Q: The target is a bacterial aspartate kinase, possibly just one domain: MRCSPALTLHVLAERLAVCRLPGWRPLPDWVDLTDRLVSVTRCGDELSIVCAETRVPVAAAEDSALEVVPGWRALRVVGPLDFALIGILADLASRLAAAEVSLFALSTFDTDLILVREGDLGRAVAALEHAHTVLHAGV
The starting antibody Fv, numbered sequentially along each chain, is: VH: QVQLVESGGGVVQPGRSLRLSCAASGFTFSDYGMHWVRQAPGKGLEWVAVIFGKGDWKRYADSVRGRFTISRDNSKNTLFLQVTSLRAEDTAVYYCAKAKISNGVYIDYWGQGTPVTVSS VL: DIQMTQSPSTLSASVGDRVTITCRASQSVRNALAWYQQKPGKAPKLLIYKASNLQSGVPSRFSGSGSGTEFTLTISSLQPDDFATYYCQQSWPTFTFGQGTKVDIK

Predicted structure:
Amino acid sequence: MRCSPALTLHVLAERLAVCRLPGWRPLPDWVDLTDRLVSVTRCGDELSIVCAETRVPVAAAEDSALEVVPGWRALRVVGPLDFALIGILADLASRLAAAEVSLFALSTFDTDLILVREGDLGRAVAALEHAHTVLHAGV
Amino acid sequence: QVQLVESGGGVVQPGRSLRLSCAASGFTFSDYGMHWVRQAPGKGLEWVAVIFGKGDWKRYADSVRGRFTISRDNSKNTLFLQVTSLRAEDTAVYYCAKAKISNGVYIDYWGQGTPVTVSS
Amino acid sequence: DIQMTQSPSTLSASVGDRVTITCRASQSVRNALAWYQQKPGKAPKLLIYKASNLQSGVPSRFSGSGSGTEFTLTISSLQPDDFATYYCQQSWPTFTFGQGTKVDIK
């Protein structure tokens, strides 16, 4: 598809961590599913967690099986998106790839979120603004 | 036998820098988060910083954020603390600390400490 | 930040006495509490972890209890080796020490 609809994205203010545990592990008790943004995916040998950086306690340093990649920011597509729409994530990913920005993608029932490293946020926003409206925290 | 040996302390003027080191032995160093804890003369214990086993994430007490940098070299089993912009209130004995593998931090091994004195 | 308040700050006791030290957290720290003993000029020594678990090699006269915001270290029969300063420490979700309690000989 050559053209997707113009989207609005919100840059969320919160710093996030992307965490990994072995797939057999129970969800850590510091992951709070009532948070405004949290994602837990169990897939094969992996338990993948996205949560606020502030949720990761000092004691997580004592869990030798836990891997933490901090310093992510989220761009949330304003939804709800129609399931019939085609190429939304592909358009976003292609623009970020052209800008040499690595991403971590999440999809929800209503919409998509794109996570980028904090240091890449400016480049990511610039790349997406060619076709989309990007609004910063509080909008 | 777990051993932690700190070095690099001394007497320095305010605003100067030191690099503290901790040589670790007797355990698989890269499996453990490592901590610095300090104690001012006649005062209680104060946690300073932690670095995760792979060195990928670090946490600091508010009192030292922006001035201190914790680091590690897992190939040499060595923990570091770069202390900069030193103030009189940073005068303390600095302990290297290892905790049990657990859901909390319970420091089961301490070094003997290295003294840092910040004075004119 | 979570404040850990110990009481008393200092106590005097005789050999054989039952000694109780209290540690109060400004908010719940669950059971993520440790007790340490420190003698002058030496590094601290872990006594109790997870609020009530006795560390290996620590005499059974030491015990810990409590959860949430109130914790107690008890020495059932004080021995000469027990005159020291005691610190509580929380590690959920941050990491802070109490101010310490000095146990002196009466």

A: All structures and binding outcomes here are computed predictions, not laboratory measurements.

Q: The first step is light S91V with light T94S. The old residues graze target A59 and V58, respectively. What is the verdict: tighter, looser or the same?

A: Much looser, by prediction. The variant has no reliable pose, so contacts cannot explain the loss, and neither change can be singled out.

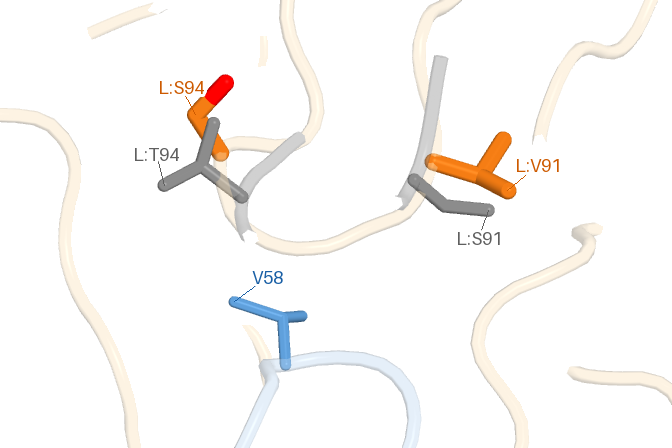
Light S91V and T94S are overlaid on the earlier pose near target V58, with old side chains gray, new ones orange and the target blue. The close-ups each come from a single predicted structure, whose polar contacts are dashed; the description keeps to bonds found in a majority of the models.

Q: Heavy I101 brushes target E62, and light T94 brushes target V58. Should heavy I101G with light T94I go into affinity maturation?

A: No, the pair is predicted to undermine binding severely. No clear placement emerges. Glycine may loosen CDR-H3, or the light loop may miss threonine's hydroxyl.

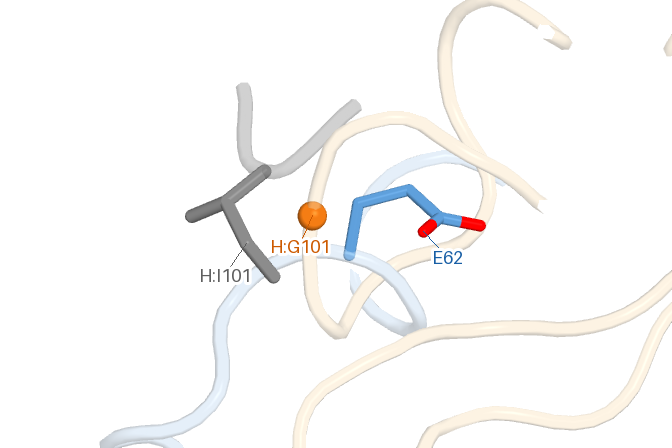
Heavy I101G is overlaid on the earlier pose beside target E62.

Q: Heavy R59 hydrogen-bonds to the backbone of target V56, while heavy N103 skims target A59. Do heavy R59F and N103Y make the binder less effective?

A: Yes, far less effective in the model, with no dependable pose. Phenylalanine's side chain cannot donate arginine's hydrogen bond, a plausible cost, though the tyrosine may also contribute.

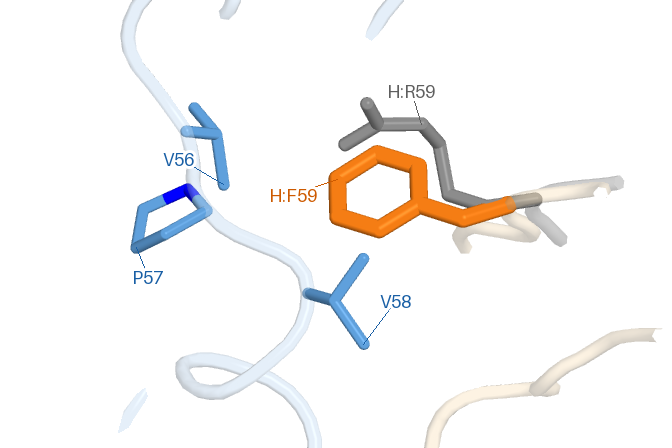
Heavy R59F is shown with target V56, P57 and V58.

Q: Heavy S102 grazes target A59 and E62, and light S91 grazes that same alanine. Would dropping heavy S102E with light S91R mean missing a better binder?

A: No, predicted binding declines sharply. The complex is too uncertain to read, but two long, charged side chains may fit poorly where serines sit.

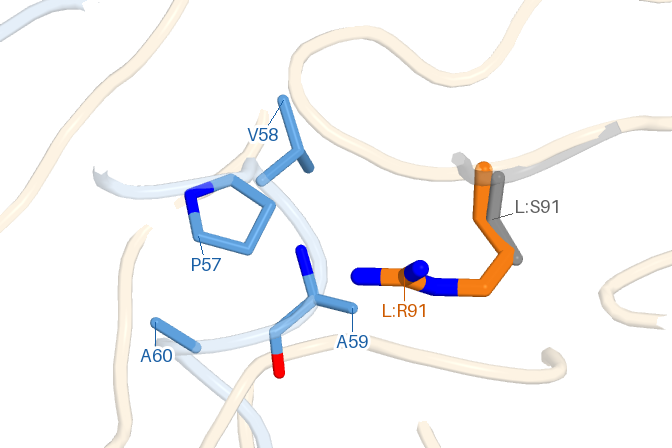
Light S91R is overlaid on the earlier pose near target P57 through A60.

Q: What is the expected outcome of light T94N alone, given threonine's marginal contact with target V58?

A: Probably greatly diminished binding, and no trustworthy pose remains. Since threonine makes so little contact, its branched shape may matter for holding CDR-L3 in place.

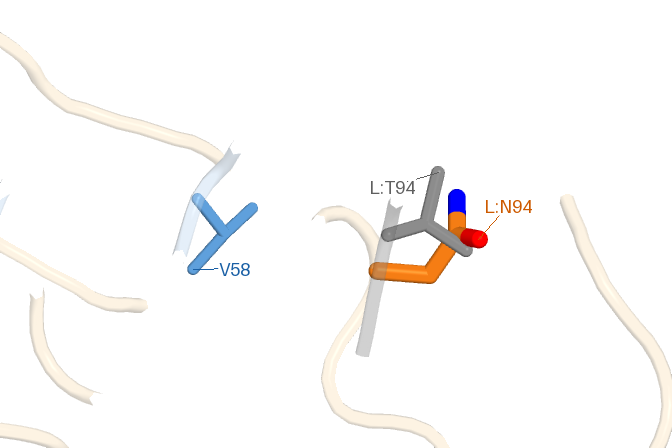
Light T94N is overlaid on the earlier pose beside target V58.

Q: Heavy N103 skims target A59, and light F95 rests against target V58. Is binding diminished with heavy N103L and light F95Y?

A: Yes, heavily, in the prediction. Both changes alter polarity near the target, but without a settled pose the cause stays open.

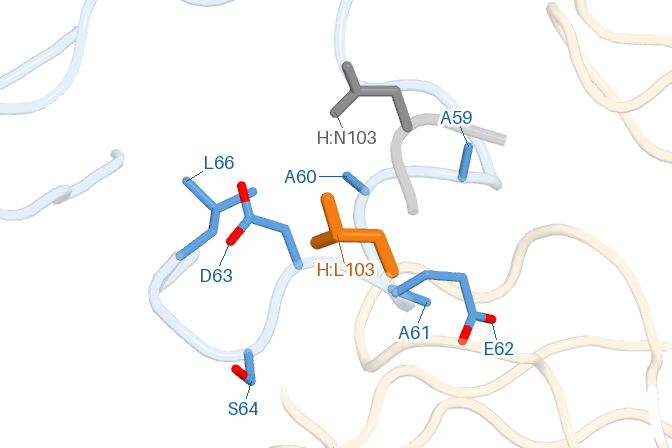
Heavy N103L is overlaid on the earlier pose near target A59 through S64.

Q: Heavy D56 lightly contacts target V68 and P70, as heavy S102 does target A59 and E62. Is binding tighter, looser or the same with heavy D56Y and S102Y?

A: About the same, as computed, so the starting design remains the baseline. Heavy Y56 still only grazes its neighbors, heavy Y102 grazes just target E62, and heavy K54 loses its salt bridge to target E67. Neither ring appears to find much surface to cover.

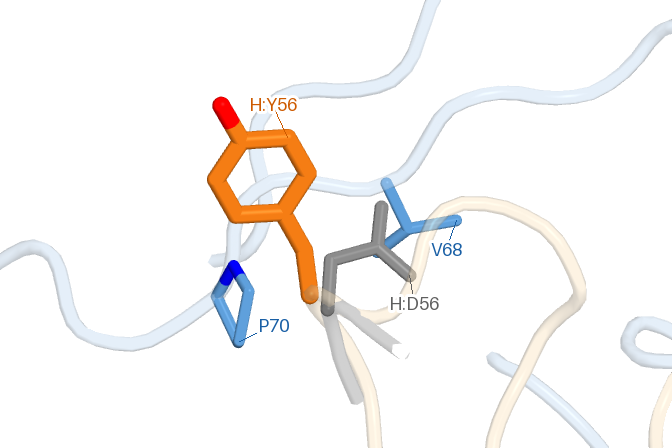
Heavy D56Y is shown with target V68 and P70.

Q: Heavy G55 has no consistent contact, and light P93 shares a backbone hydrogen bond with target V58. Should heavy G55N with light P93M go into affinity maturation?

A: Yes, the pair is predicted to boost binding greatly and becomes the baseline. Heavy N55 hydrogen-bonds to the backbone of target V68. Light M93 keeps the backbone bond and lies against target R55 and P57.

The pose shifts: heavy F52 and R59 now press on target V58, and that arginine also bonds to the backbone of target E53. Heavy G33 and H35 lose their hydrogen bonds to target A61 and E62, and heavy W47 stops packing against target V58. A new polar anchor and a flexible nonpolar side chain may outweigh those losses, though their contributions cannot be separated.

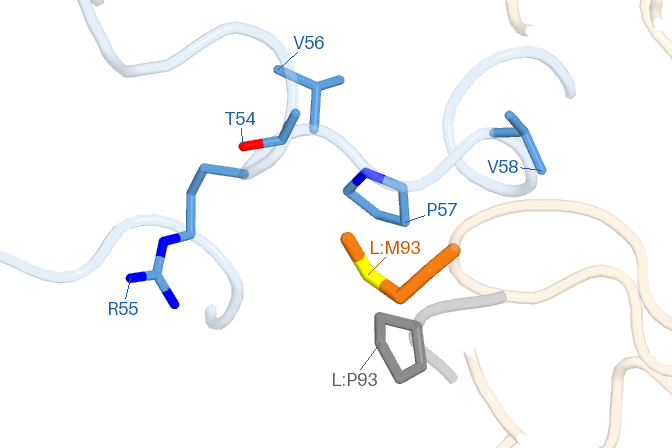
Light P93M is shown with target T54 through V58.

Q: Light W92 covers target P57 and A59, with backbone bonds to target V58 and A59. Light F95 rests on that valine. Do light W92Y and F95Y make the binder less effective?

A: Yes, modelled binding is weaker. Both tyrosines keep those contacts, and heavy W57 gains a hydrogen bond to target E53. However, heavy N55 loses its bond to target V68, and heavy V105 its packing against target E62. Even conservative aromatic swaps may disturb the other chain's fit.

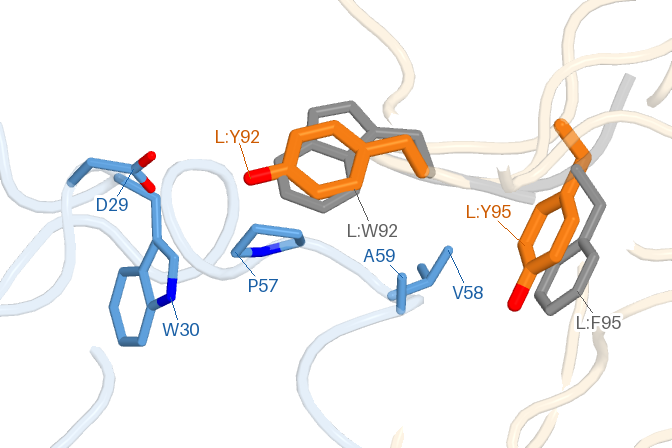
Light W92Y and F95Y are shown with target D29, W30 and P57 through A59.

Q: Heavy Y106 just reaches target E62. Would leaving heavy Y106K off the panel mean missing a better binder?

A: No, predicted binding declines. The lysine makes no lasting target contact, although light K50 gains a salt bridge to target E62. The aromatic ring may help support CDR-H3.

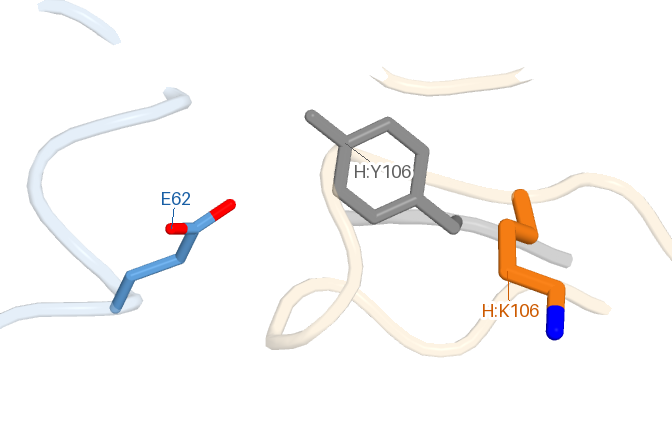
Heavy Y106K is shown with target E62.

Q: Heavy G104 also grazes target E62. What is expected of heavy G104S?

A: Probably improved binding, so it joins the baseline. Serine touches the glutamate just as faintly, leaving the gain unexplained by contacts. Being less flexible than glycine, it may steady CDR-H3.

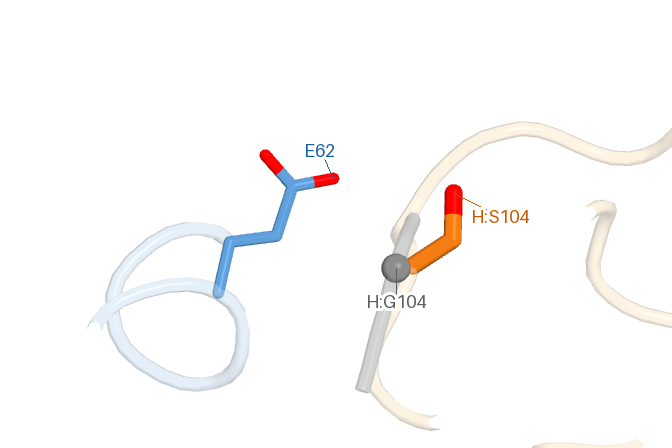
Heavy G104S is shown with target E62.

Q: Light T94 still brushes target V58. Is binding diminished with light T94W?

A: Yes, the computed loss is large. Tryptophan only brushes the valine too, but the pose shifts, and packing is lost between heavy F52 and target V58 and between heavy W57 and target A61. As with asparagine, this suggests a structural role for threonine.

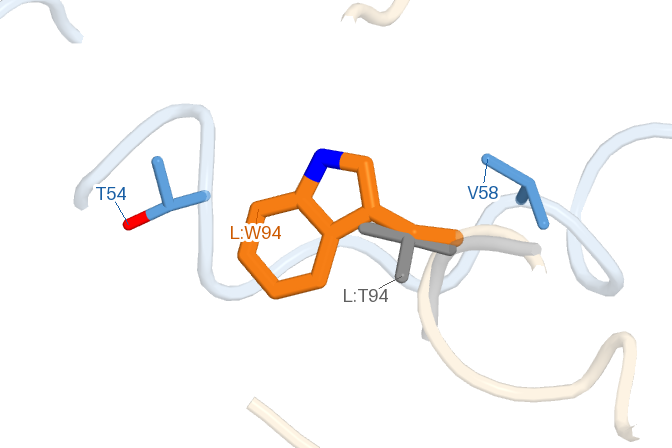
Light T94W is shown with target T54 and V58.

Q: Light R30 forms a salt bridge with target D29, and light S91 skims target V58 and A59. What is the verdict on light R30W with S91D?

A: Far looser, by prediction, with no credible pose. Tryptophan cannot keep the charge pair, and aspartate may be poorly suited to those nonpolar neighbors. Either could be responsible.

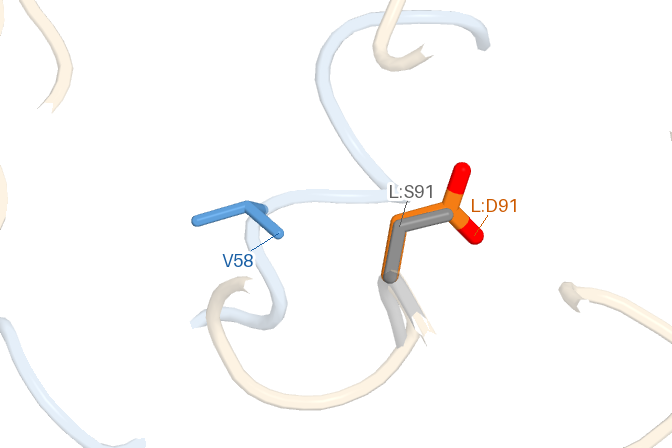
Light S91D is overlaid on the earlier pose beside target V58.

Q: Heavy F52 lies against target V58 and A61, and light F95 against the same valine. Should heavy F52G with light F95D go into affinity maturation?

A: No, the pair is expected to undermine binding badly. No reliable complex forms in the model. Removing both rings and adding a charge probably dismantles the valine's hydrophobic pocket.

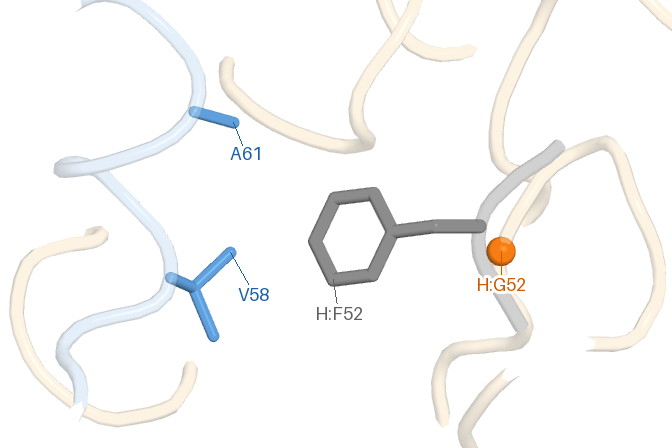
Heavy F52G is shown with target V58 and A61.

Q: With heavy F52 on target V58 and A61, and light T94 grazing that valine, do heavy F52I and light T94S make the binder less effective?

A: Yes, predicted binding weakens. Isoleucine scarcely reaches either residue, serine keeps the faint contact, and heavy W57 loses its packing against target A61. Hydrophobicity without the ring's reach may be insufficient, though the serine could share the blame.

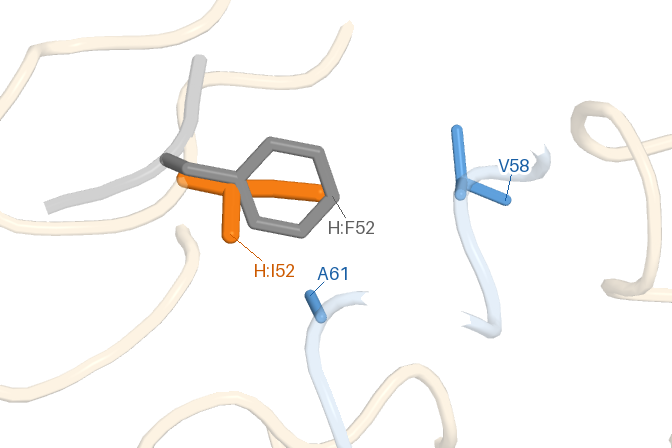
Heavy F52I is shown with target V58 and A61.

Q: Neither heavy G53 nor light A32 contacts the target consistently. Would dropping heavy G53P with light A32F mean missing a better binder?

A: Yes, the pair is predicted to bind better and enters the baseline. Light F32 settles against target A59, while heavy P53 still makes no regular contact. Heavy N55 gains packing against target V69, and heavy V105 loses it against target V58. The phenylalanine may fill a gap and the proline may stiffen CDR-H2, but neither is tested alone.

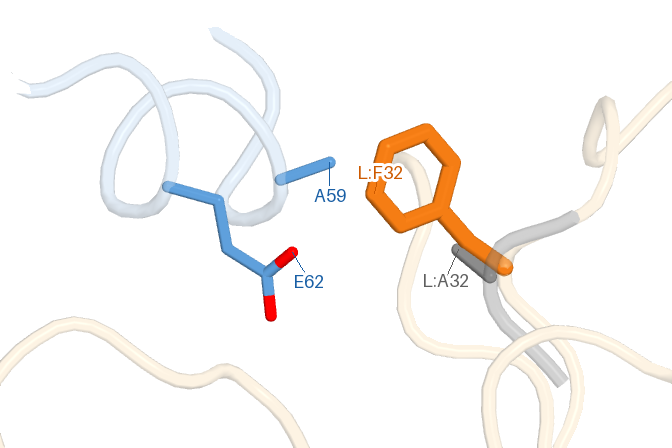
Light A32F is shown with target A59 and E62.

Q: Which design is best overall?

A: The one carrying heavy G53P, G55N and G104S with light A32F and P93M. It has a confidently modelled interface and is predicted to bind far better than the start: VH: QVQLVESGGGVVQPGRSLRLSCAASGFTFSDYGMHWVRQAPGKGLEWVAVIFPKNDWKRYADSVRGRFTISRDNSKNTLFLQVTSLRAEDTAVYYCAKAKISNSVYIDYWGQGTPVTVSS VL: DIQMTQSPSTLSASVGDRVTITCRASQSVRNFLAWYQQKPGKAPKLLIYKASNLQSGVPSRFSGSGSGTEFTLTISSLQPDDFATYYCQQSWMTFTFGQGTKVDIK

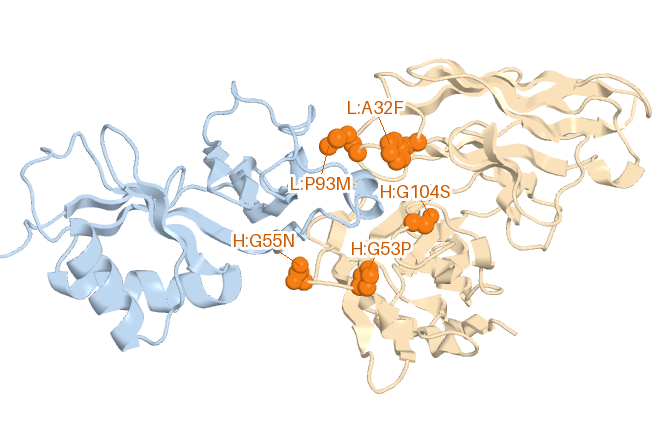
The final complex shows the target in pale blue and the binder in pale orange, with changed side chains as orange spheres.

Q: What does this target want from a binder?

A: The predictions favor nonpolar, largely aromatic cover for target P57, V58 and A59. Heavy F52 and light F95 flank the valine, light W92 and M93 meet the proline, and light F32, light W92 and heavy V105 meet the alanine. Heavy W57 extends that surface to target A61, V68 and P70.

They also favor well-placed polar anchors: heavy R59 to the backbone of target V56, heavy N55 to target E67 and the V68 backbone, and light R30 to target D29. The CDR-L3 backbone pairs with that of target V58 and A59.

At the margins, they favor serine at heavy 104, tyrosine at heavy 106 and threonine at light 94. They argue against removing the rings around target V58 or adding charge beside them. Every variant replacing light S91 also fares poorly, though always alongside another change, so a faint contact is no assurance that a position is free to vary.